# Fitting an antibody to the helices and loops of At5g54760

How can an antibody cover nonpolar side chains while also suiting the charges around them? This site on At5g54760 mixes valine, leucine and aromatic residues with lysines, carboxylates and backbone groups, and any polar group that loses its water needs a new partner.

The target sequence is: MSELDSQVPTAFDPFADANVEDSGAGTKEYVHIRVQQRNGRKSLTTVQGLKKEYSYTKILKDLKKEFCCNGTVVQDSELGQVIQLQGDQRKNVSTFLVQAGLVKKDNIKIHGF

The starting antibody Fv is: VH: QVQLVQSGAEVKKPGSSVKVSCKASGGTDEKYSISWVRQAPGQGLEYLGWILDYYGVIKYNEKFKGRVTITADKSTSTAYMELSSLRSEDTAVYYCARNPKYSISPSEGLAYWGQGTMVTVSS VL: DVVMTQSPLSLPVTLGQPASISCRSSQSVQYSEDDTALYWFQQRPGQSPRRLIYKASNLASGVPDRFSGSGSGTDFTLKISRVEAEDVGVYYCMQNFELPGTFGQGTKLEIK

Backbone model:
């Protein structure tokens, strides 16, 4: 019965559909902030598209401290480095990135469910 | 209170490079931004670049097309600006400026200014 | 490319009278309702620039309250309620919304 809580997330991954429909031409300098909602689990916020040379570990450390949440940096073969945060942190991350001068407001795309 | 002390005046020949230093004292925060700004004689202020070294963020003025390199040495609390392929129109006073201690926001920066470094480019 | 345009470029003023300097940006420089990356600097003759105003209207520490900033969006104003002899110098607006920022051309304030 514990396997019901670990159901395969790929069948219910809204980011896969959004990425397919937003064909790569629109990903030039944007930072994408998305939320993934899973049955029976907390939402995950992902941050994708920060510049490669930025210190993801230091950014993540400060995001976790500021939002009092868990998080990690994952390496994705297609998306590069992606920050994952527990909960719906879309507004909080957007505000942080802009106020720290990391990303221009106009270069952030916040996606819904 | 942060104080910024810059390196001394320099006289350079066209085609050479100059590296201006900016040492901070009184401020020991890990997160700080440094701005580099210049002023040609009798002219206005021109922004060269902005660095937030803690996160690895560097923004350059594209007018200089890679002739400007901004770096920071955390162990000595010193930032550097190097301008290469010098031309006579690069003759200017070069300033560094820094955010206040508790804010790295780009809308709250340039609170402290160095004394300026005169760079003269002449044959 | 955010262009900052100041007016006037030369401002002769009688001591004790008010002064007003306009700055217009080519696009909005506002991060949020309460966060506009718009600055005013004063440069006295022979000195480094000094920050007067940040976030369009916030008075920097140590700056006399006869200085004030206002405006939003693309139109901004620096006012000096009563000009004093020490106010002679060049005044610059600057945006730091698109990094690195850009300065206006400067307004030279002189006592007539």
């Amino acid at each position: 019965m514990s396997e019901l809580d670990s159901q395969v997330p790929t069948a219910f991954d809204p980011f896969a559909d959004a990425n397919v429909e937003d064909s790569g031409a629109g990903t030039k300098e944007y930072v994408h902030i998305r939320v993934q909602q899973r049955n029976g689990r907390k939402s995950l916020t992902t941050v994708q598209g920060l510049k490669k040379e930025y210190s993801y570990t230091k950014i993540l450390k400060d995001l976790k401290k500021e939002f009092c949440c868990n998080g990690t940096v994952v390496q994705d073969s297609e998306l590069g480095q992606v920050i994952q945060l527990q909960g719906d942190q879309r507004k909080n991350v957007s505000t942080f990135l802009v106020q720290a001068g990391l990303v221009k407001k106009d270069n952030i795309k916040i996606h819904g469910f | 209170q942060v104080q910024l002390v810059q390196s001394g005046a320099e006289v350079k020949k066209p085609g050479s490079s100059v590296k201006v230093s900016c040492k901070a004292s009184g401020g020991t925060d890990e997160k700080y931004s440094i701005s580099w700004v210049r002023q040609a004689p009798g002219q206005g202020l021109e922004y060269l670049g902005w660095i937030l070294d803690y996160y690895g963020v560097i923004k350059y003025n594209e007018k200089f097309k890679g002739r400007v390199t901004i770096t920071a040495d955390k162990s000595t609390s010193t930032a550097y600006m190097e301008l290469s392929s010098l031309r006579s129109e690069d003759t200017a006073v070069y300033y560094c400026a820094r955010n206040p201690k508790y804010s790295i926001s780009p809308s709250e920066g340039l609170a402290y200014w160095g004394q300026g470094t005169m760079v003269t480019v002449s044959s | 490319d955010v262009v900052m345009t100041q007016s006037p470029l030369s401002l002769p003023v009688t001591l004790g009278q008010p002064a007003s300097i306009s700055c217009r940006s080519s696009q909005s420089v506002q991060y949020s309702e309460d966060d506009t990356a718009l600055y005013w600097f004063q440069q006295r003759p022979g000195q480094s620039p000094r920050r007067l105003i940040y976030k369009a209207s916030n008075l920097a520490s140590g700056v006399p309250d006869r200085f004030s900033g206002s405006g939003s969006g693309t139109d901004f104003t620096l006012k000096i309620s009563r000009v004093e002899a020490e106010d002679v110098g060049v005044y610059y607006c600057m945006q730091n919304f698109e990094l690195p920022g850009t300065f206006g051309q400067g307004t030279k304030l002189e006592i007539k």

H: and L: mark the binder's heavy and light chains, each numbered sequentially; unprefixed residues belong to the target. All structures and effects on binding described here are computed predictions, not laboratory measurements.

At the start, H:Y55 lies against K58, I59, D62 and L102, hydrogen bonding to D62 and, backbone to backbone, to S55. The third heavy-chain loop meets A100 and G101, and the light chain reaches V98 and K104. Each mutant is made from and compared with the current lead, the best design so far.

## The contacts at K58 and from V98 to G101

H:Y54 rests on K58, L:Y31 rests on V98, and L:D35 grazes Q99. What follows from H:Y54N, L:Y31K and L:D35S?

The mutant scores far below the starting design and has no reliably predicted placement. Losing aromatic surface on both chains is a plausible cause, but no single replacement can be blamed.

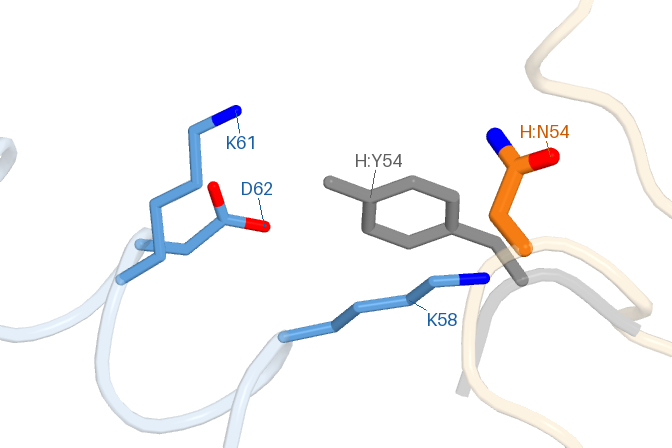
H:Y54N laid onto the earlier pose near K58, K61 and D62, with the old side chain gray, the new one orange and target residues blue. The close-ups each come from a single predicted structure, whose polar contacts are dashed; the discussion ignores those that don't recur across predictions.

H:L110 has no consistent target contact, whereas L:Y31 meets V98. How do H:L110M and L:Y31L fare?

This pair scores above the starting design and becomes the current lead. L:L31 keeps the V98 contact, while H:W50 gains G101 and H:P106 gains Q99. Leucine suits a nonpolar valine neighbor, though the methionine could also contribute by adjusting its loop.

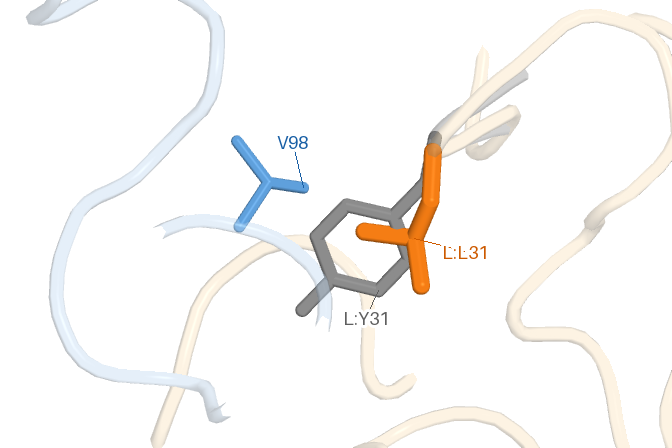
L:Y31L beside target V98.

H:K59 hydrogen bonds to target Y54, and H:I104 sits against A100. What is the effect of H:K59Y with H:I104W?

The mutant scores far below the current lead, and its position on the target is uncertain. Tryptophan may be too bulky beside A100, or the lysine's hydrogen bond may be missed.

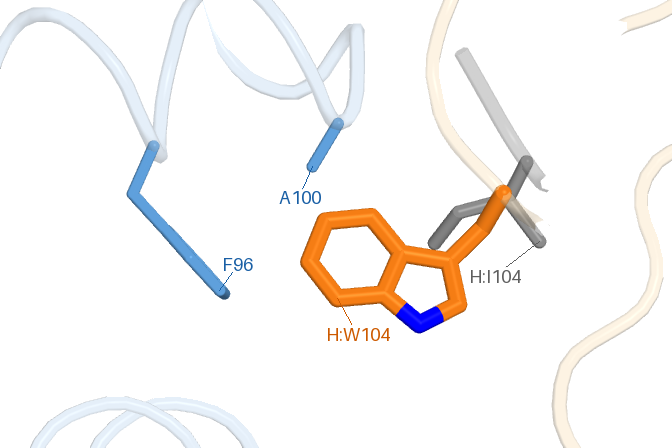
H:I104W near target F96 and A100.

What about H:S105N and L:T36S, where the old serine brushes Q99 and the threonine has no regular target partner?

Together they score below the current lead. H:N105 makes fuller contact with Q99, so the contacts do not explain the decline.

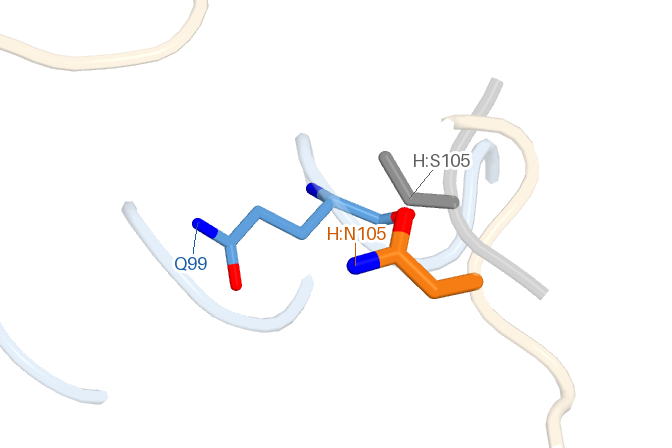
H:S105N beside target Q99.

H:Y54 leans on K58, while H:G56 just reaches target E53 and Y54. How does the design respond to H:Y54D and H:G56Y?

It scores far below the current lead. H:Y56 lies against target Y54 and S55, but H:D54 only skims S55 and K58. Among other shifts, the recently gained G101 and Q99 contacts disappear. Removing the ring or replacing a flexible glycine may disturb the fit.

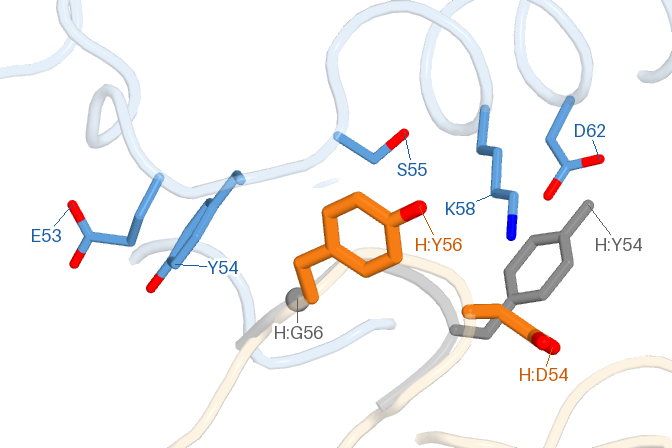
H:G56Y and H:Y54D near target E53, Y54, S55 and K58.

H:I104 contacts A100, H:P106 spans Q99 to G101, and L:L31 meets V98. What comes of H:I104V, H:P106L and L:L31F?

The mutant scores above the current lead, and all three replacements carry forward. H:V104 makes only light contact, but H:L106 forms a backbone hydrogen bond with Q99. L:F31 covers V98 and Q99, L:D35 hydrogen bonds to Q99, and H:Y55 reaches F96. Proline lacks a backbone NH, so supplying one may help, although that change is not tested alone.

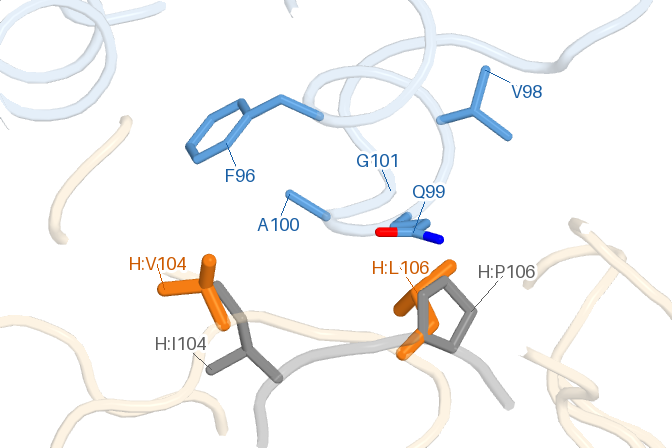
H:P106L and H:I104V near target Q99, A100 and G101.

## The surroundings of D62 and Q99

With H:Y54 against K58 and H:S105 grazing Q99, what do H:Y54E and H:S105I do?

They score below the current lead, even though H:E54 forms a salt bridge with K58 and H:I105 settles against Q99. An exposed charge pair may not repay the loss of a ring along the lysine, or isoleucine may suit the polar glutamine poorly.

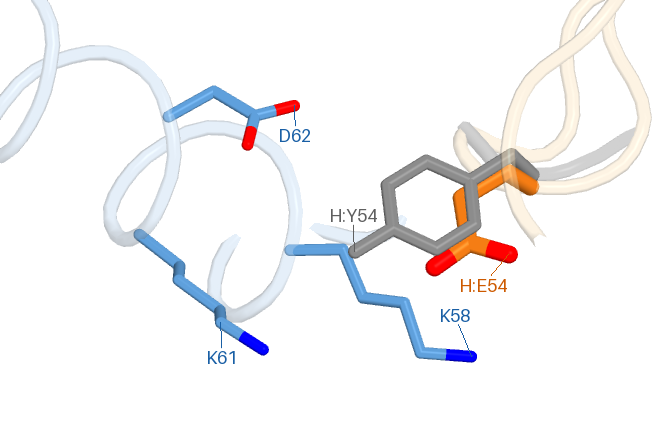
H:Y54E near target K58, K61 and D62.

H:L106 bonds to the Q99 backbone and touches G101, while L:F31 covers V98 and Q99. Where do H:L106Y and L:F31Q leave the design?

It scores far below the current lead. H:Y106 keeps G101 and L:Q31 keeps V98, but both lose Q99, and the L:D35 hydrogen bond goes too. This broad retreat from Q99 is the likely cost.

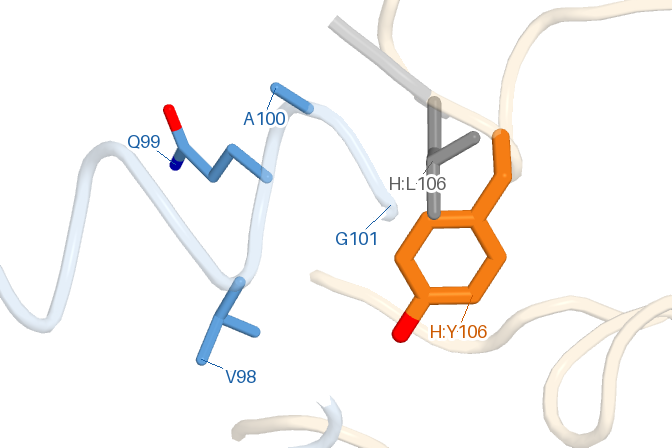
H:L106Y near target V98, Q99, A100 and G101.

H:K31 makes a salt bridge with D62, H:V57 meets target Y54 and L102, and L:F31 and L:D35 both engage Q99. What results from H:K31D, H:V57I, L:F31W and L:D35E?

The combination scores far below the current lead. The latter three positions largely keep their partners, and L:W31 adds a backbone hydrogen bond to K105. H:D31, however, puts a negative charge beside D62, making repulsion the leading suspect.

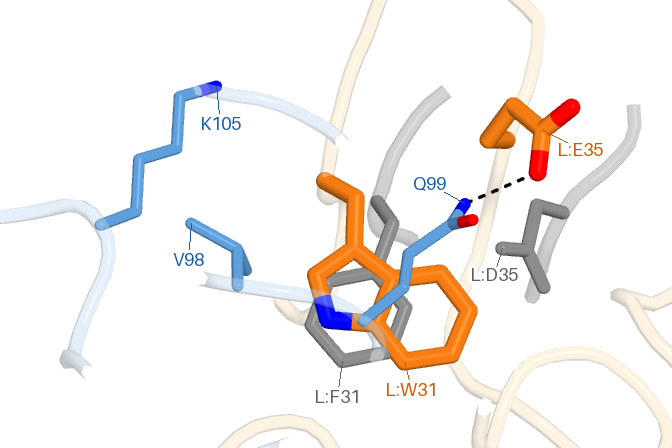
L:F31W and L:D35E near target V98, Q99 and K105.

H:Y54 lies along K58, H:V57 meets target Y54 and L102, and H:L106 covers Q99 and G101. How do H:Y54Q, H:V57I and H:L106S compare?

This mutant scores far below the current lead. H:Q54 adds a hydrogen bond to D62, H:I57 reaches G101, and H:S106 bonds to the Q99 backbone but loses leucine's packing. H:K31 also approaches the like-charged K65. Added hydrogen bonds may not compensate for lost nonpolar surface.

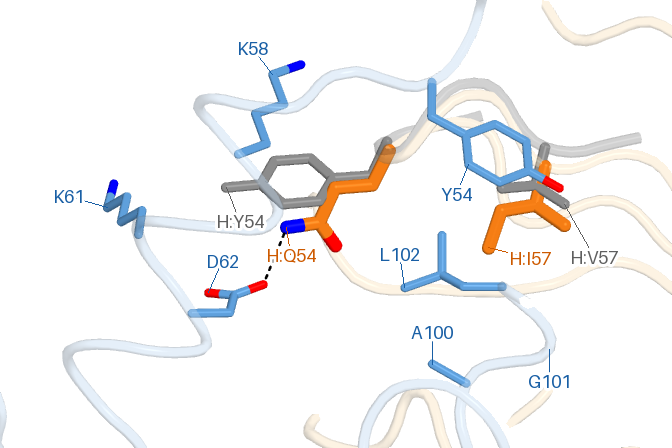
H:V57I and H:Y54Q near target Y54, K58, D62 and L102.

H:Y54 touches K58, and H:Y55 nestles among K58, I59, F96 and L102 while bonding to S55 and D62. What happens with H:Y54E and H:Y55R?

The pair scores far below the current lead, and no dependable complex emerges. Arginine probably fits the partly nonpolar pocket poorly, though the neighboring ring is lost as well.

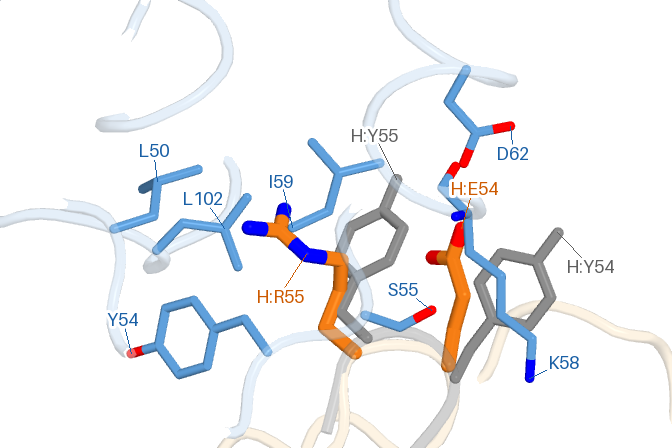
H:Y55R and H:Y54E laid onto the earlier pose near target K58, I59, D62 and L102.

H:Y55 bonds to D62, H:K59 sits near K51, H:S105 brushes Q99, and L:D35 bonds to Q99. What do H:Y55F, H:K59N, H:S105A and L:D35K bring?

They score far below the current lead, with the binding arrangement unresolved. Phenylalanine lacks the hydroxyl that can bond to D62, and lysine reverses the charge beside Q99. Either could matter, as could the other replacements.

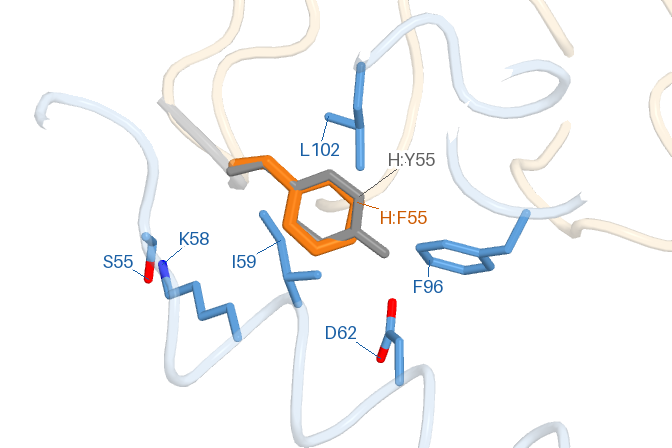
H:Y55F near target I59, D62, F96 and L102.

## The central loops and their periphery

L:F31 covers V98 and Q99, whereas H:E30, H:M110 and L:A60 make no lasting target contact. How does a mutant with H:E30D, H:M110F, L:F31Y and L:A60D fare?

It scores about level with the current lead, which stays. L:Y31 holds V98 but loses Q99, and the others remain out of contact. Either ring seems acceptable beside V98 in this combination.

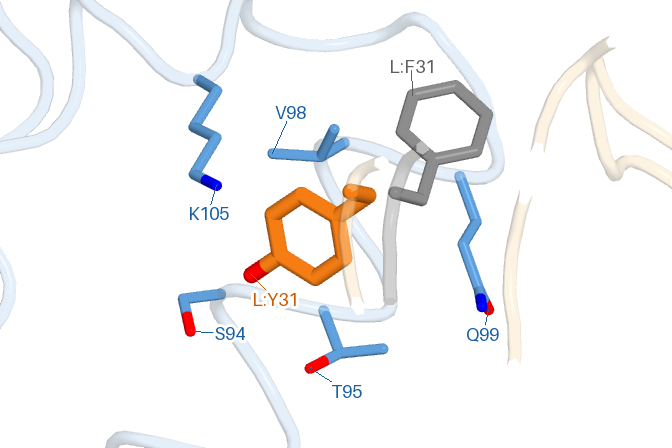
L:F31Y near target T95, V98, Q99 and K105.

H:Y55 fills its pocket, H:G56 skims target E53 and Y54, and H:V57 meets target Y54 and L102. What follows from H:Y55N, H:G56F and H:V57Y?

The mutant scores far below the current lead and cannot be placed with confidence. Neighboring rings apparently cannot substitute for H:Y55, and they may crowd the loop.

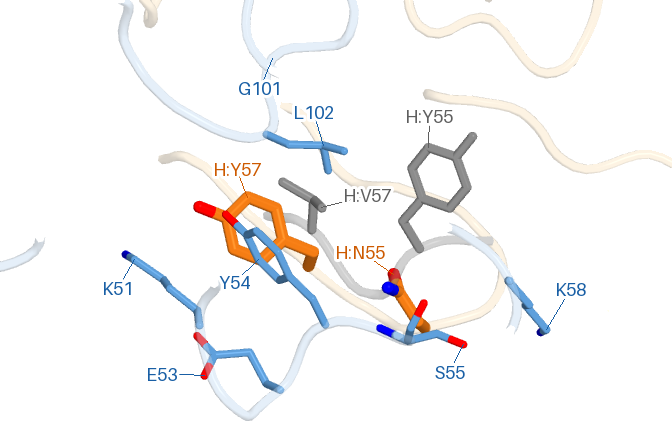
H:Y55N and H:V57Y laid onto the earlier pose near target Y54, S55, K58 and L102.

H:Y54 rests on K58, H:V104 grazes Q99 and A100, and H:L106 covers Q99 and G101. What is the effect of H:Y54D, H:V104M and H:L106H?

The result scores far below the current lead. H:D54 makes a salt bridge with K58, and H:M104 reaches E66 and F96 and bonds to the A100 backbone. H:H106 retains the backbone bond without leucine's packing, and L:F31 loses Q99. The lost tyrosine and leucine surfaces may outweigh the gains.

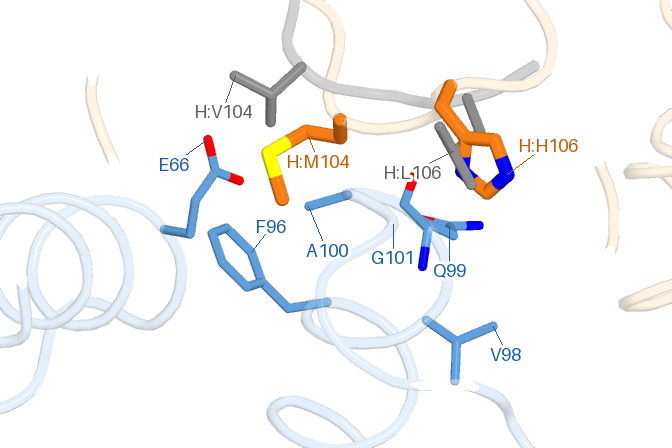
H:L106H and H:V104M near target E66, F96, Q99 and A100.

H:S105 and L:S32 lightly touch Q99, while H:Y32 and L:Q30 have no regular target partner. What about H:Y32H, H:S105N, L:Q30D and L:S32T?

This mutant scores above the current lead and takes its place. H:N105 sits against Q99, L:T32 brushes T95 and Q99, and L:E98 loses its salt bridge with K104. Because H:S105N also appears in an earlier mutant that falls short, the gain probably depends on its companions or the altered loop around it.

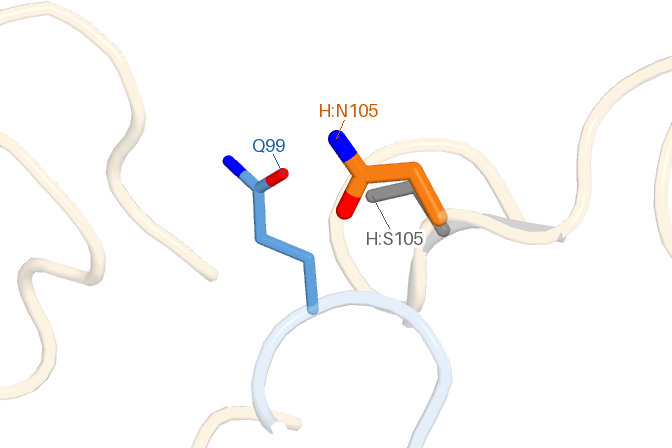
H:S105N next to target Q99.

L:A37 has no persistent target contact, and L:L99 just reaches G101 and K104. How do L:A37G and L:L99T compare?

They score about even with the current lead and are not kept. L:T99 still grazes G101. H:K59 gains a hydrogen bond to the G101 backbone and H:L106 gains packing against Q99, while H:V57 loses L102 and H:V104 loses A100. These shifts may cancel.

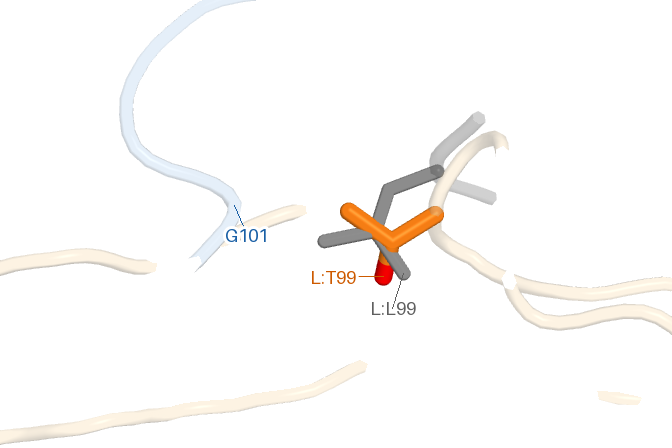
L:L99T beside target G101.

## The whole interface

The best design carries H:Y32H, H:I104V, H:S105N, H:P106L, H:L110M, L:Q30D, L:Y31F and L:S32T. It scores far above the start, and its interface is confidently predicted.

Its sequence is: VH: QVQLVQSGAEVKKPGSSVKVSCKASGGTDEKHSISWVRQAPGQGLEYLGWILDYYGVIKYNEKFKGRVTITADKSTSTAYMELSSLRSEDTAVYYCARNPKYSVNLSEGMAYWGQGTMVTVSS VL: DVVMTQSPLSLPVTLGQPASISCRSSQSVDFTEDDTALYWFQQRPGQSPRRLIYKASNLASGVPDRFSGSGSGTDFTLKISRVEAEDVGVYYCMQNFELPGTFGQGTKLEIK

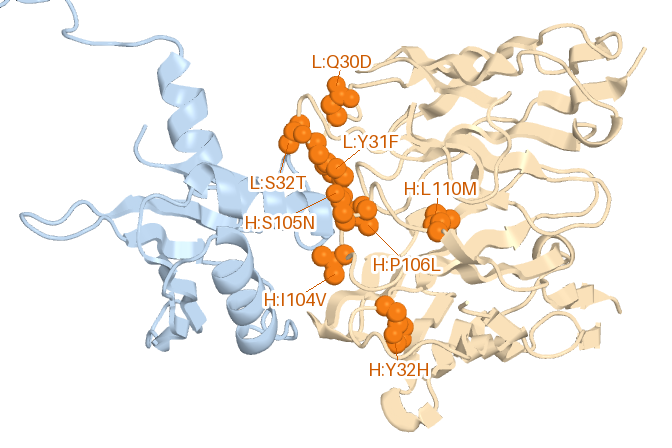
The final complex, with the target pale blue, the binder pale orange and side chains that differ from the start as orange spheres.

Since every mutant combines replacements, preferences at single positions are inferences. Around K58 and D62, the predictions favor tyrosines at H:54 and H:55, glycine at H:56, valine at H:57 and a positive H:31 facing D62. Along V98 to G101, they favor a modest aliphatic residue at H:104, leucine with its backbone NH at H:106, phenylalanine or a similar ring at L:31, and aspartate at L:35 to bond with Q99.

They disfavor a negative charge facing D62, added bulk at H:104 and loss of packing around Q99. Above all, they argue against trading the heavy-chain tyrosines for polar or charged side chains, even when a new hydrogen bond or salt bridge results.